Edits to a minibinder against a Mycenaceae phospholipid scramblase

The target is a phospholipid scramblase from Mycenaceae: MLNPYAMQGWQNPAGSSSSSSSSSTRPSIFGALPFPSPDTLLPTFFAFRFTSFSPSILNCTVLGPGAPARPYFRILTDAPLPGVSVFQNAQGQNVALVQWKRHPEAEIRGVTPRQRTAELVALAPDRSSRSMMLNDSGITFMPRDNFIWLHSTATQPELLGRITRGQTSVTLELTGEAIHLGLLEAAVVATFLLQCGRNID

The starting design is a helical minibinder of 82 residues: MTEVEAIELLDRYFGGEPGALQRALEALVSGTPEEAEIARNLIYGFEAEVRPAGPEAYPEEILIAQDNFFWLADVAIERADQ

The two are predicted to dock like this:
């Protein structure tokens, strides 16, 4: 069964949203606007690209920002342990595991204990968003305008990043604050879970 | 380096039978209860030989491979114990 959340709102012709941003909105009549313009004041994002699929995100490399782009993670599935996805950092250390059983489980070393993926990236009752609760912080994932947007779960949510799916890659963009807060590994695992096409509930 | 390649590195470094650690993981996942018990004892014996030497006894590449292996082994043992 496909992950319906992963397919919702991703059909973005990437050039049109970046080149055609309707930043020139001049609202004088509130209820008359068919679509509110997105906020054009975005923070600096650092891009992490899931690429080199062999044949899917289940076996790939996550390249970080910079020129040249450096591998930050490698994702490997079913070898040597069937039914397990491992996330390795640049040093080759396993930093997260996903166990693909009837109710999948994930653990992110030093970030979250082992728990069901359905609890780790919990679907909201109205199915409009998912949330990931970490020790002192949380991330809300909400599809909008061909992205999945990441915000903090605080009373005043702050933008943390966004996810975009391409044909041969998936891009996770994070603010410097999200990285400073240590959210990179959690965001990478969440991106994988949302984009892998497997049932995570 | 793949997880399988890292496990093969451990076999070579410690002079074990080639493929022994990989077969132990496989036995825990899909072996008989007797095969799983043999595998569990092999892994525990390996850990008992490796851990007391401490991190300064081994090159960093070997330390990383050990840590990766034991995490996967713990997962496999737990699955076998149900």
């Amino acid at each position: 069964m496909l992950n319906p959340y992963a397919m919702q709102g991703w059909q973005n012709p990437a050039g049109s949203s970046s080149s055609s941003s309707s930043s020139s909105t001049r609202p004088s009549i509130f209820g008359a606007l068919p679509f509110p313009s997105p906020d054009t004041l975005l923070p600096t994002f650092f891009a992490f690209r899931f690429t080199s699929f062999s044949p899917s995100i289940l076996n790939c490399t996550v390249l970080g920002p910079g020129a040249p782009a450096r591998p930050y993670f490698r994702i490997l599935t079913d070898a040597p342990l069937p039914g397990v996805s491992v996330f390795q950092n640049a040093q080759g250390q396993n930093v997260a595991l996903v166990q693909w059983k009837r109710h999948p489980e994930a653990e992110i070393r030093g970030v979250t204990p082992r728990q069901r993926t359905a609890e780790l990236v919990a679907l909201a009752p109205d199915r409009s968003s998912r949330s990931m609760m970490l020790n002192d912080s949380g991330i809300t994932f909400m599809p909008r305008d061909n992205f999945i947007w990441l915000h903090s779960t605080a009373t005043q949510p702050e933008l943390l990043g966004r996810i975009t799916r391409g044909q041969t890659s998936v891009t996770l963009e994070l603010t410097g604050e999200a990285i400073h807060l240590g959210l990179l590994e959690a965001a990478v695992v969440a991106t994988f879970l949302l984009q892998c096409g497997r049932n995570i509930d | 380096m793949t997880e399988v390649e890292a496990i093969e590195l451990l076999d070579r470094y410690f002079g074990g039978e080639p493929g022994a650690l990989q077969r132990a993981l496989e036995a825990l996942v899909s072996g008989t209860p007797e095969e799983a018990e043999i595998a569990r004892n092999l892994i525990y014996g390996f850990e008992a030989e490796v851990r007391p030497a401490g991190p300064e006894a081994y090159p960093e590449e070997i330390l990383i491979a050990q840590d990766n292996f034991f995490w996967l082994a713990d997962v496999a043992i737990e699955r076998a114990d149900q």

The site consists of target strands, including Val95 to Gln99, and nearby loops bearing Pro80, Leu81, Asn94, Arg109 and Arg114. The binder meets it with its fourth helix and parts of its first and second. All structures and binding effects here are model predictions, so experiments could show something different. Each design is compared with its parent, the best design up to that point.

Binder Glu78, in the fourth helix, forms a salt bridge with target Arg114. What does Glu78Leu do? The design is predicted to bind far worse and is set aside. It has no reliable modelled placement on the target. Leucine probably costs the charge pairing while putting a nonpolar group beside the arginine.

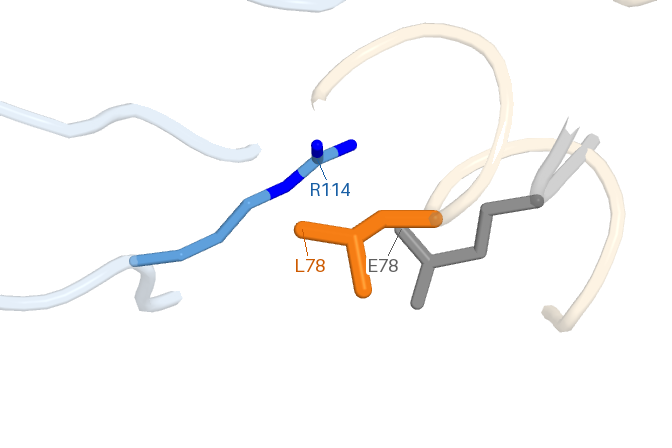
Glu78Leu beside target Arg114, with the old side chain gray, the new one orange and the target blue. In every panel, a dashed line is a polar contact in that particular model; the description keeps to bonds found in a majority of the models.

Binder Glu3, in the first helix, lies against target Pro80 and Val86 and hydrogen bonds to Gln88 and Asn94. How does Glu3Gln fare? Predicted affinity is much higher, and this design becomes the parent. Gln3 keeps the contact with Pro80 and the bond to Asn94, but loses the Val86 contact and the Gln88 bond, while binder Ile64 leaves target Gln91. These contacts do not explain the gain. Perhaps a neutral amide is easier than a charged group to tuck against this partly nonpolar patch.

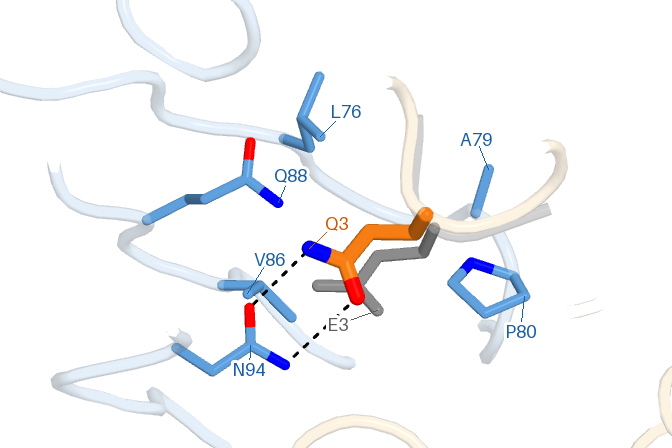
Glu3Gln with target Pro80, Val86, Gln88 and Asn94.

In the fourth helix, binder Asn68 hydrogen bonds to the backbone of target Gly92 and Asn94 and rests against Gln93 and Asn94. What follows from Asn68Gln? The edit is computed to be strongly unfavorable, so the parent stays. No bound arrangement is predicted with confidence. Backbone partners have little freedom to move, so an extra methylene probably carries the amide past the place where it can bond.

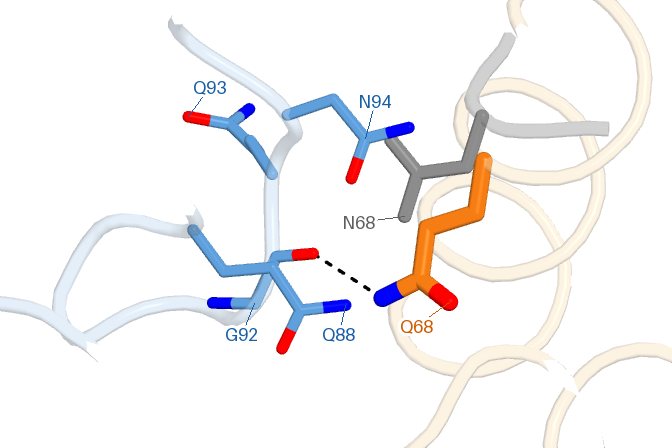
Asn68Gln with target Gln88, Gly92, Gln93 and Asn94.

What about Arg79Gln, late in the fourth helix, where the binder's arginine hydrogen bonds to the backbone of target Pro82? This edit is expected to hurt and is dropped. Gln79 only grazes target Gln99, and is probably too short to make the old bond. Binder Leu25 and Val29 also lose touch with target Pro80 and Pro82, respectively, though binder Val4 gains contact with Pro80.

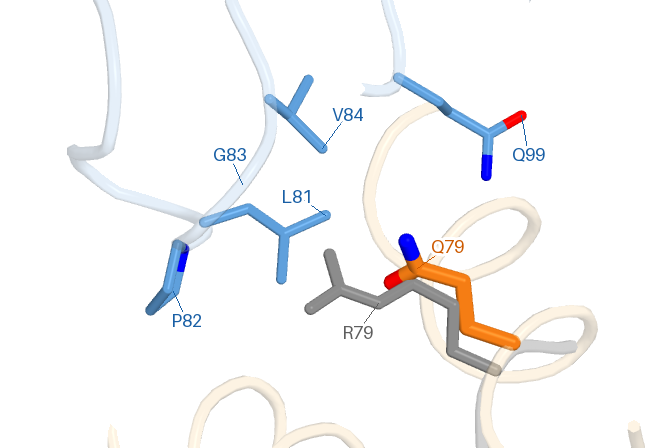
Arg79Gln with target Leu81, Pro82 and Gln99.

Binder Gln3 touches target Pro80 and bonds to Asn94, while binder Val29, in the second helix, touches target Leu81 and Pro82. What do Gln3Asn and Val29Glu do together? Predicted affinity is about the same, and the parent is retained. Asn3 keeps both interactions, while Glu29 keeps only Leu81. Binder Met1, Thr2 and Val4 pick up contacts with target Gln88, Leu76 and Pro80, respectively. Either amide seems acceptable at position 3, although the two edits could be offsetting each other.

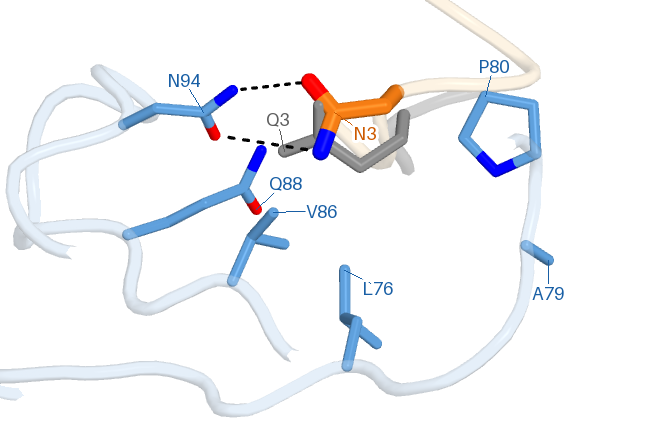
Gln3Asn with target Pro80, Val86, Gln88 and Asn94.

On the fourth helix, binder Ile64 sits against target Gln93, and binder Leu72 against target Pro80, Leu81 and Leu97. How does a design with Ile64Glu and Leu72Gly compare? It is predicted to bind far worse, and neither edit is kept. Its position on the target is uncertain. Glycine removes a nonpolar side chain and tends to loosen a helix, which is a plausible cause, but the new charge at position 64 may also contribute.

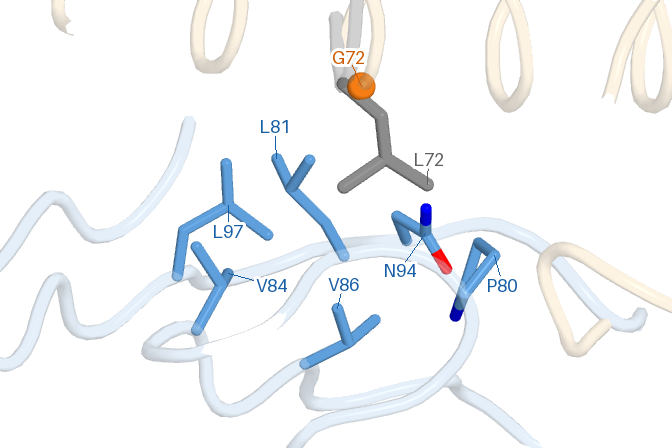
Leu72Gly, laid onto the parent's pose, with target Pro80, Leu81 and Leu97.

Binder Glu26, in the second helix, and Pro52, in the third, have no consistent contact with the target. What comes of Glu26Asp with Pro52Glu? The design is predicted to bind better and becomes the parent, with Gln3 carried along. Neither new residue engages the target, though binder Gln3 now touches target Val86 and binder Val4 touches target Pro80. An indirect effect on helix shape or overall charge is possible, and neither edit can be credited alone.

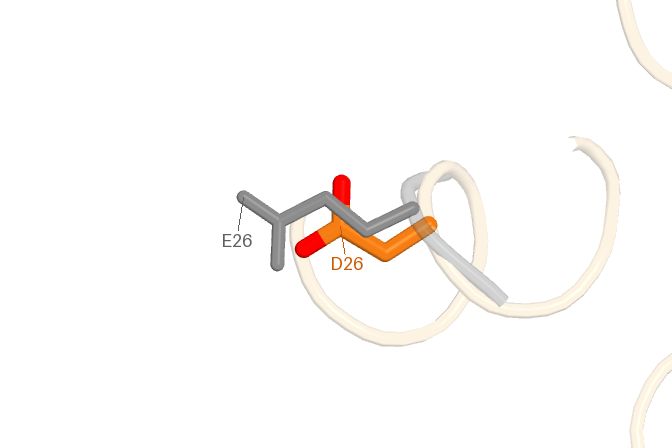
Glu26Asp, with no target residue near enough to draw.

Binder Trp71, midway along the fourth helix, spreads over target Asn94, Val95, Ala96, Leu97, Glu107 and Arg109. What is the effect of Trp71His? Predicted affinity is much lower, so tryptophan stays. The variant yields no trustworthy model of the complex. Histidine's smaller, more polar ring probably cannot cover the strand surface as the broad indole does.

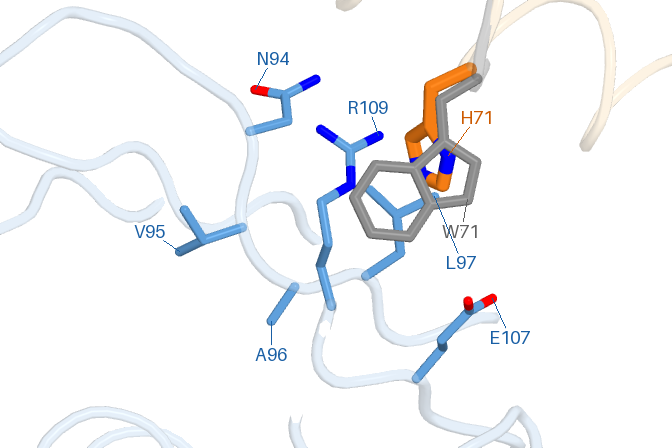
Trp71His, laid onto the parent's pose, with target Asn94 to Leu97, Glu107 and Arg109.

At the tip of the binder chain, Met1 only brushes target Gln88. How does Met1Gln turn out? Predicted binding is essentially unchanged, and the edit is not carried forward. Gln1 brushes target Arg74 and Gln88, so this end probably contributes little with either side chain. Binder Gln3 slips from target Val86, and binder Val4 and Leu25 from target Pro80, at no evident cost.

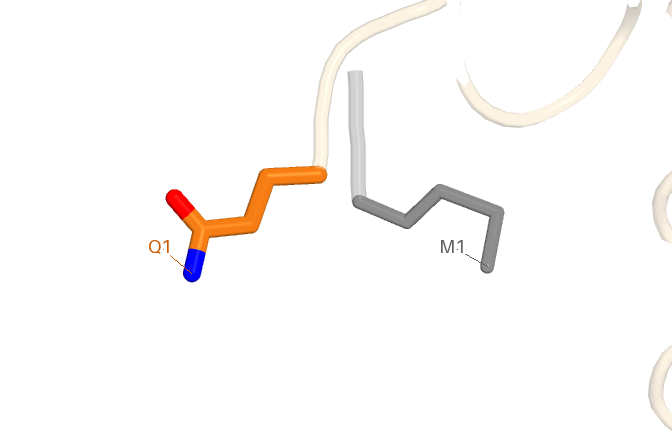
Met1Gln, with no target residue close enough to show.

Binder Glu78 pairs with target Arg114, and binder Arg79 bonds to the backbone of target Pro82. What if Glu78Arg and Arg79Trp come together? The pair is computed to be unfavorable, and the parent stands. Arg78 finds no lasting partner, while Trp79 lies against target Gly83, Gln99 and Lys101. Binder Gln82 gains a hydrogen bond to Lys101, and binder Val75 replaces Leu72 against target Leu97. The new contacts apparently do not repay the lost polar interactions, though the two edits cannot be separated here.

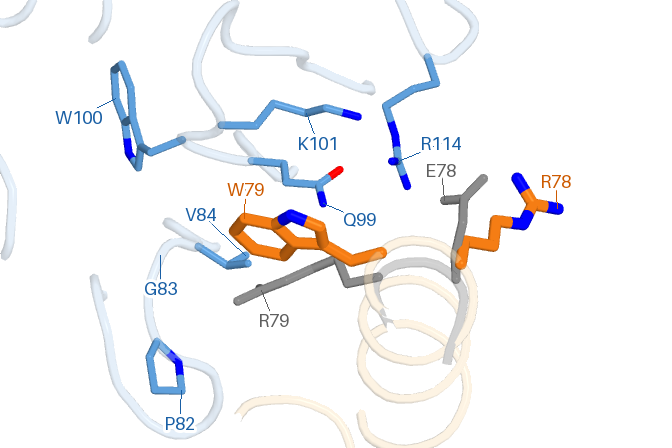
Glu78Arg and Arg79Trp with target Pro82, Gly83, Gln99, Lys101 and Arg114.

What happens with Pro59Ser, in a binder loop where the proline has no regular target partner? The edit is computed to be neutral, so the parent remains. Serine also stays clear of the target, and binder Val4 and Leu25 lose contact with target Pro80. The loop does not seem to depend on proline's rigidity.

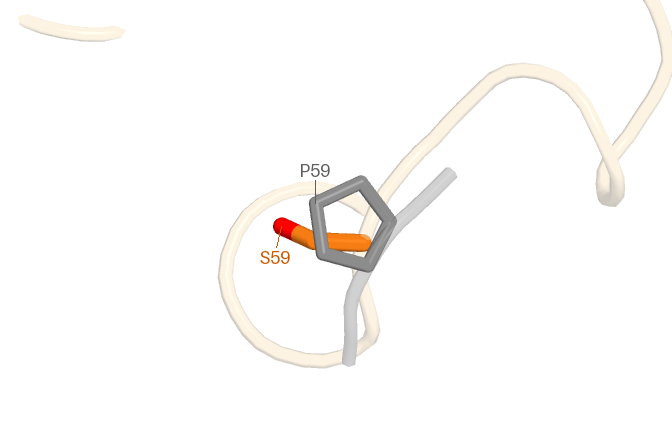
Pro59Ser, with no target residue within drawing range.

Binder Asp67, in the fourth helix, makes a salt bridge with target Arg109, and the binder's terminal Gln82 lightly touches target Lys101. How do Asp67Pro and Gln82Met fare together? The design is predicted to bind worse and is discarded. Neither new residue holds a target contact. Binder Ile64 gains target Gly92, while binder Gln3 loses target Val86. Losing the salt bridge and placing proline in a helix are the likeliest causes, although Gln82Met is not tested alone.

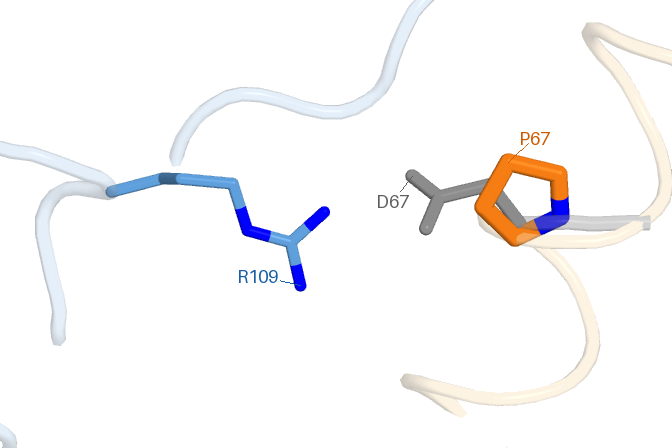
Asp67Pro with target Arg109.

Binder Ala20, in the second helix, makes no persistent contact with the target. What does Ala20Arg change? Predicted affinity stays about level, and the edit is not adopted. Arg20 likewise has no steady partner, and binder Val4 comes away from target Pro80. The position probably has room for a long, charged side chain because it lies outside the interface.

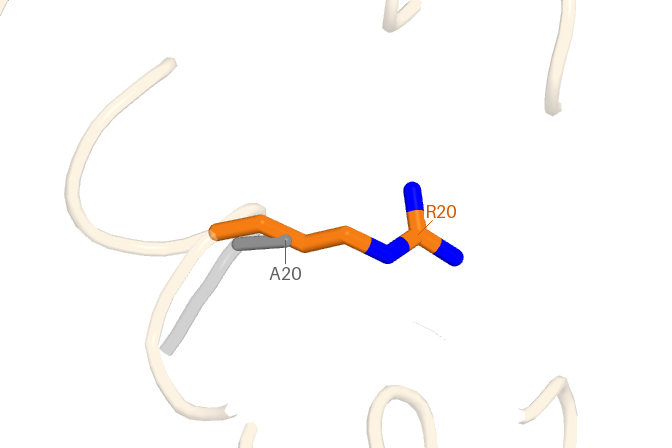
Ala20Arg, with no target residue near enough to appear.

What does Glu78Ser do at the binder position that pairs with target Arg114? It is expected to hurt, and glutamate is retained. Ser78 hardly reaches Arg114, which forms a salt bridge with binder Asp74 instead. Binder Leu25 and Leu72 lose target Pro80 and Leu97, respectively. The substitute bridge seems not to compensate fully. Taken with the leucine and arginine designs, this suggests a preference for an acid at position 78.

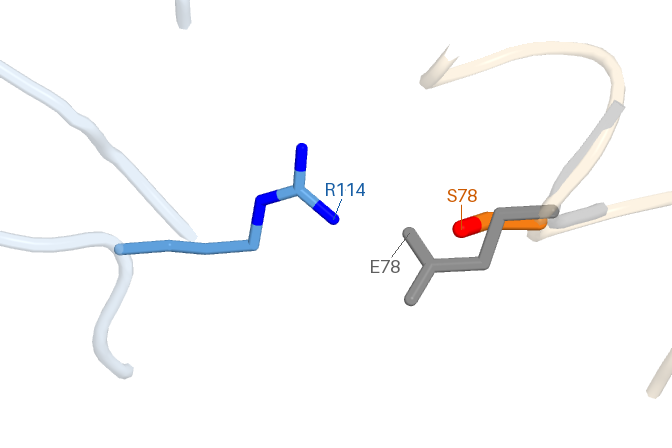
Glu78Ser with target Arg114.

Binder Gln3 rests on target Pro80, Val86 and Gln88 and bonds to Asn94, while binder Val4 also touches Pro80. What results from Gln3Phe with Val4Ala? Predicted affinity is far lower, and both edits are dropped. Phe3 touches only Pro80, and Ala4 has no stable contact. Binder Ile7 loses its packing against Pro80 and binder Gln22 its hydrogen bond to that residue's backbone, although binder Met1 gains a backbone bond to target Gly92. A bulky ring unable to bond to Asn94 may displace the first helix, and the smaller alanine may add to the loss.

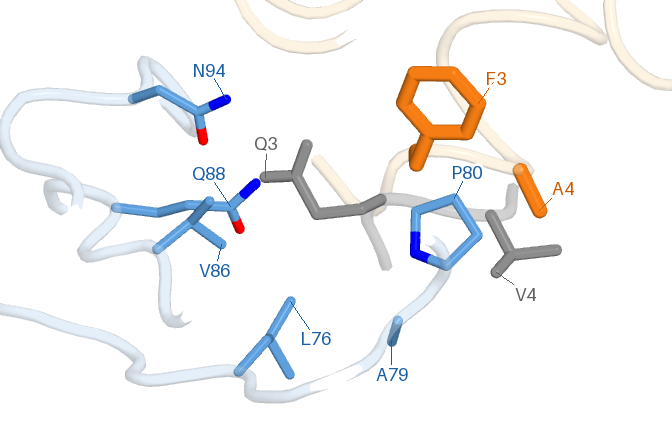
Gln3Phe and Val4Ala with target Pro80, Val86, Gln88 and Asn94.

Binder Val75, in the fourth helix, fits against target Leu81 and Gln99. Where does Val75Gln leave the design? It is predicted to bind much worse, so valine stays. Gln75 touches target Leu97 and hydrogen bonds to Arg114, and binder Val29 gains target Leu81, but binder Leu72 loses both Leu81 and Leu97. The longer, polar side chain probably disrupts nonpolar packing that is worth more than the added bond.

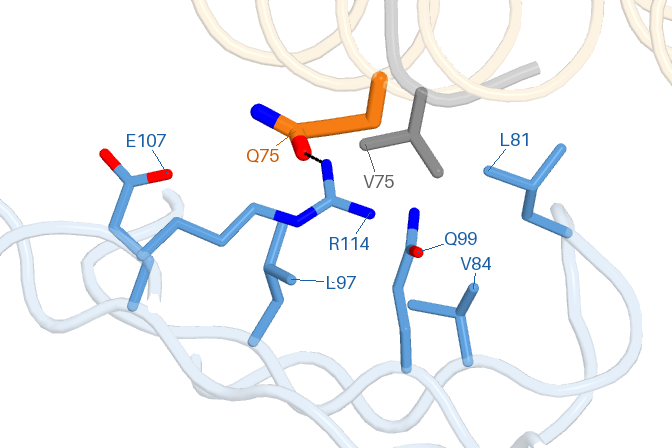
Val75Gln with target Leu81, Leu97, Gln99 and Arg114.

The best design overall carries Glu3Gln, Glu26Asp and Pro52Glu. It is predicted to bind far better than the starting design, and its interface is modelled with confidence.

Its sequence is: MTQVEAIELLDRYFGGEPGALQRALDALVSGTPEEAEIARNLIYGFEAEVREAGPEAYPEEILIAQDNFFWLADVAIERADQ

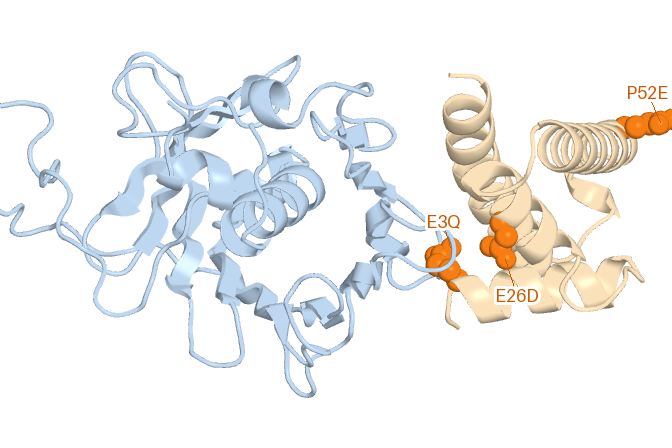
The whole final complex, with the target pale blue, the binder pale orange and the side chains that differ from the start as orange spheres.

The predictions favor a binder whose fourth helix presents a nonpolar center: a broad aromatic ring at Trp71 over the target strands, with aliphatic Leu72 and Val75 against target Leu81 and its surroundings. Around that center they favor polar groups of matching reach and charge. Binder Asn68 and Arg79 bond to the target backbone, while binder Glu78 and, on less direct evidence, Asp67 supply acids for target Arg114 and Arg109.

At binder position 3, the predictions favor a neutral amide that touches target Pro80 and bonds to Asn94, with binder Val4, Ile7, Gln22 and Leu25 gathered around the same proline. Binder Asp26 and Glu52 are favored as a pair, for unclear reasons, and positions 1, 20 and 59 tolerate the edits tried. The changes to avoid, as far as these predictions go, are shrinking the nonpolar center or making it polar, lengthening Asn68, shortening Arg79, removing the acids that face the target arginines, and placing an acid or, probably, a bulky ring at position 3.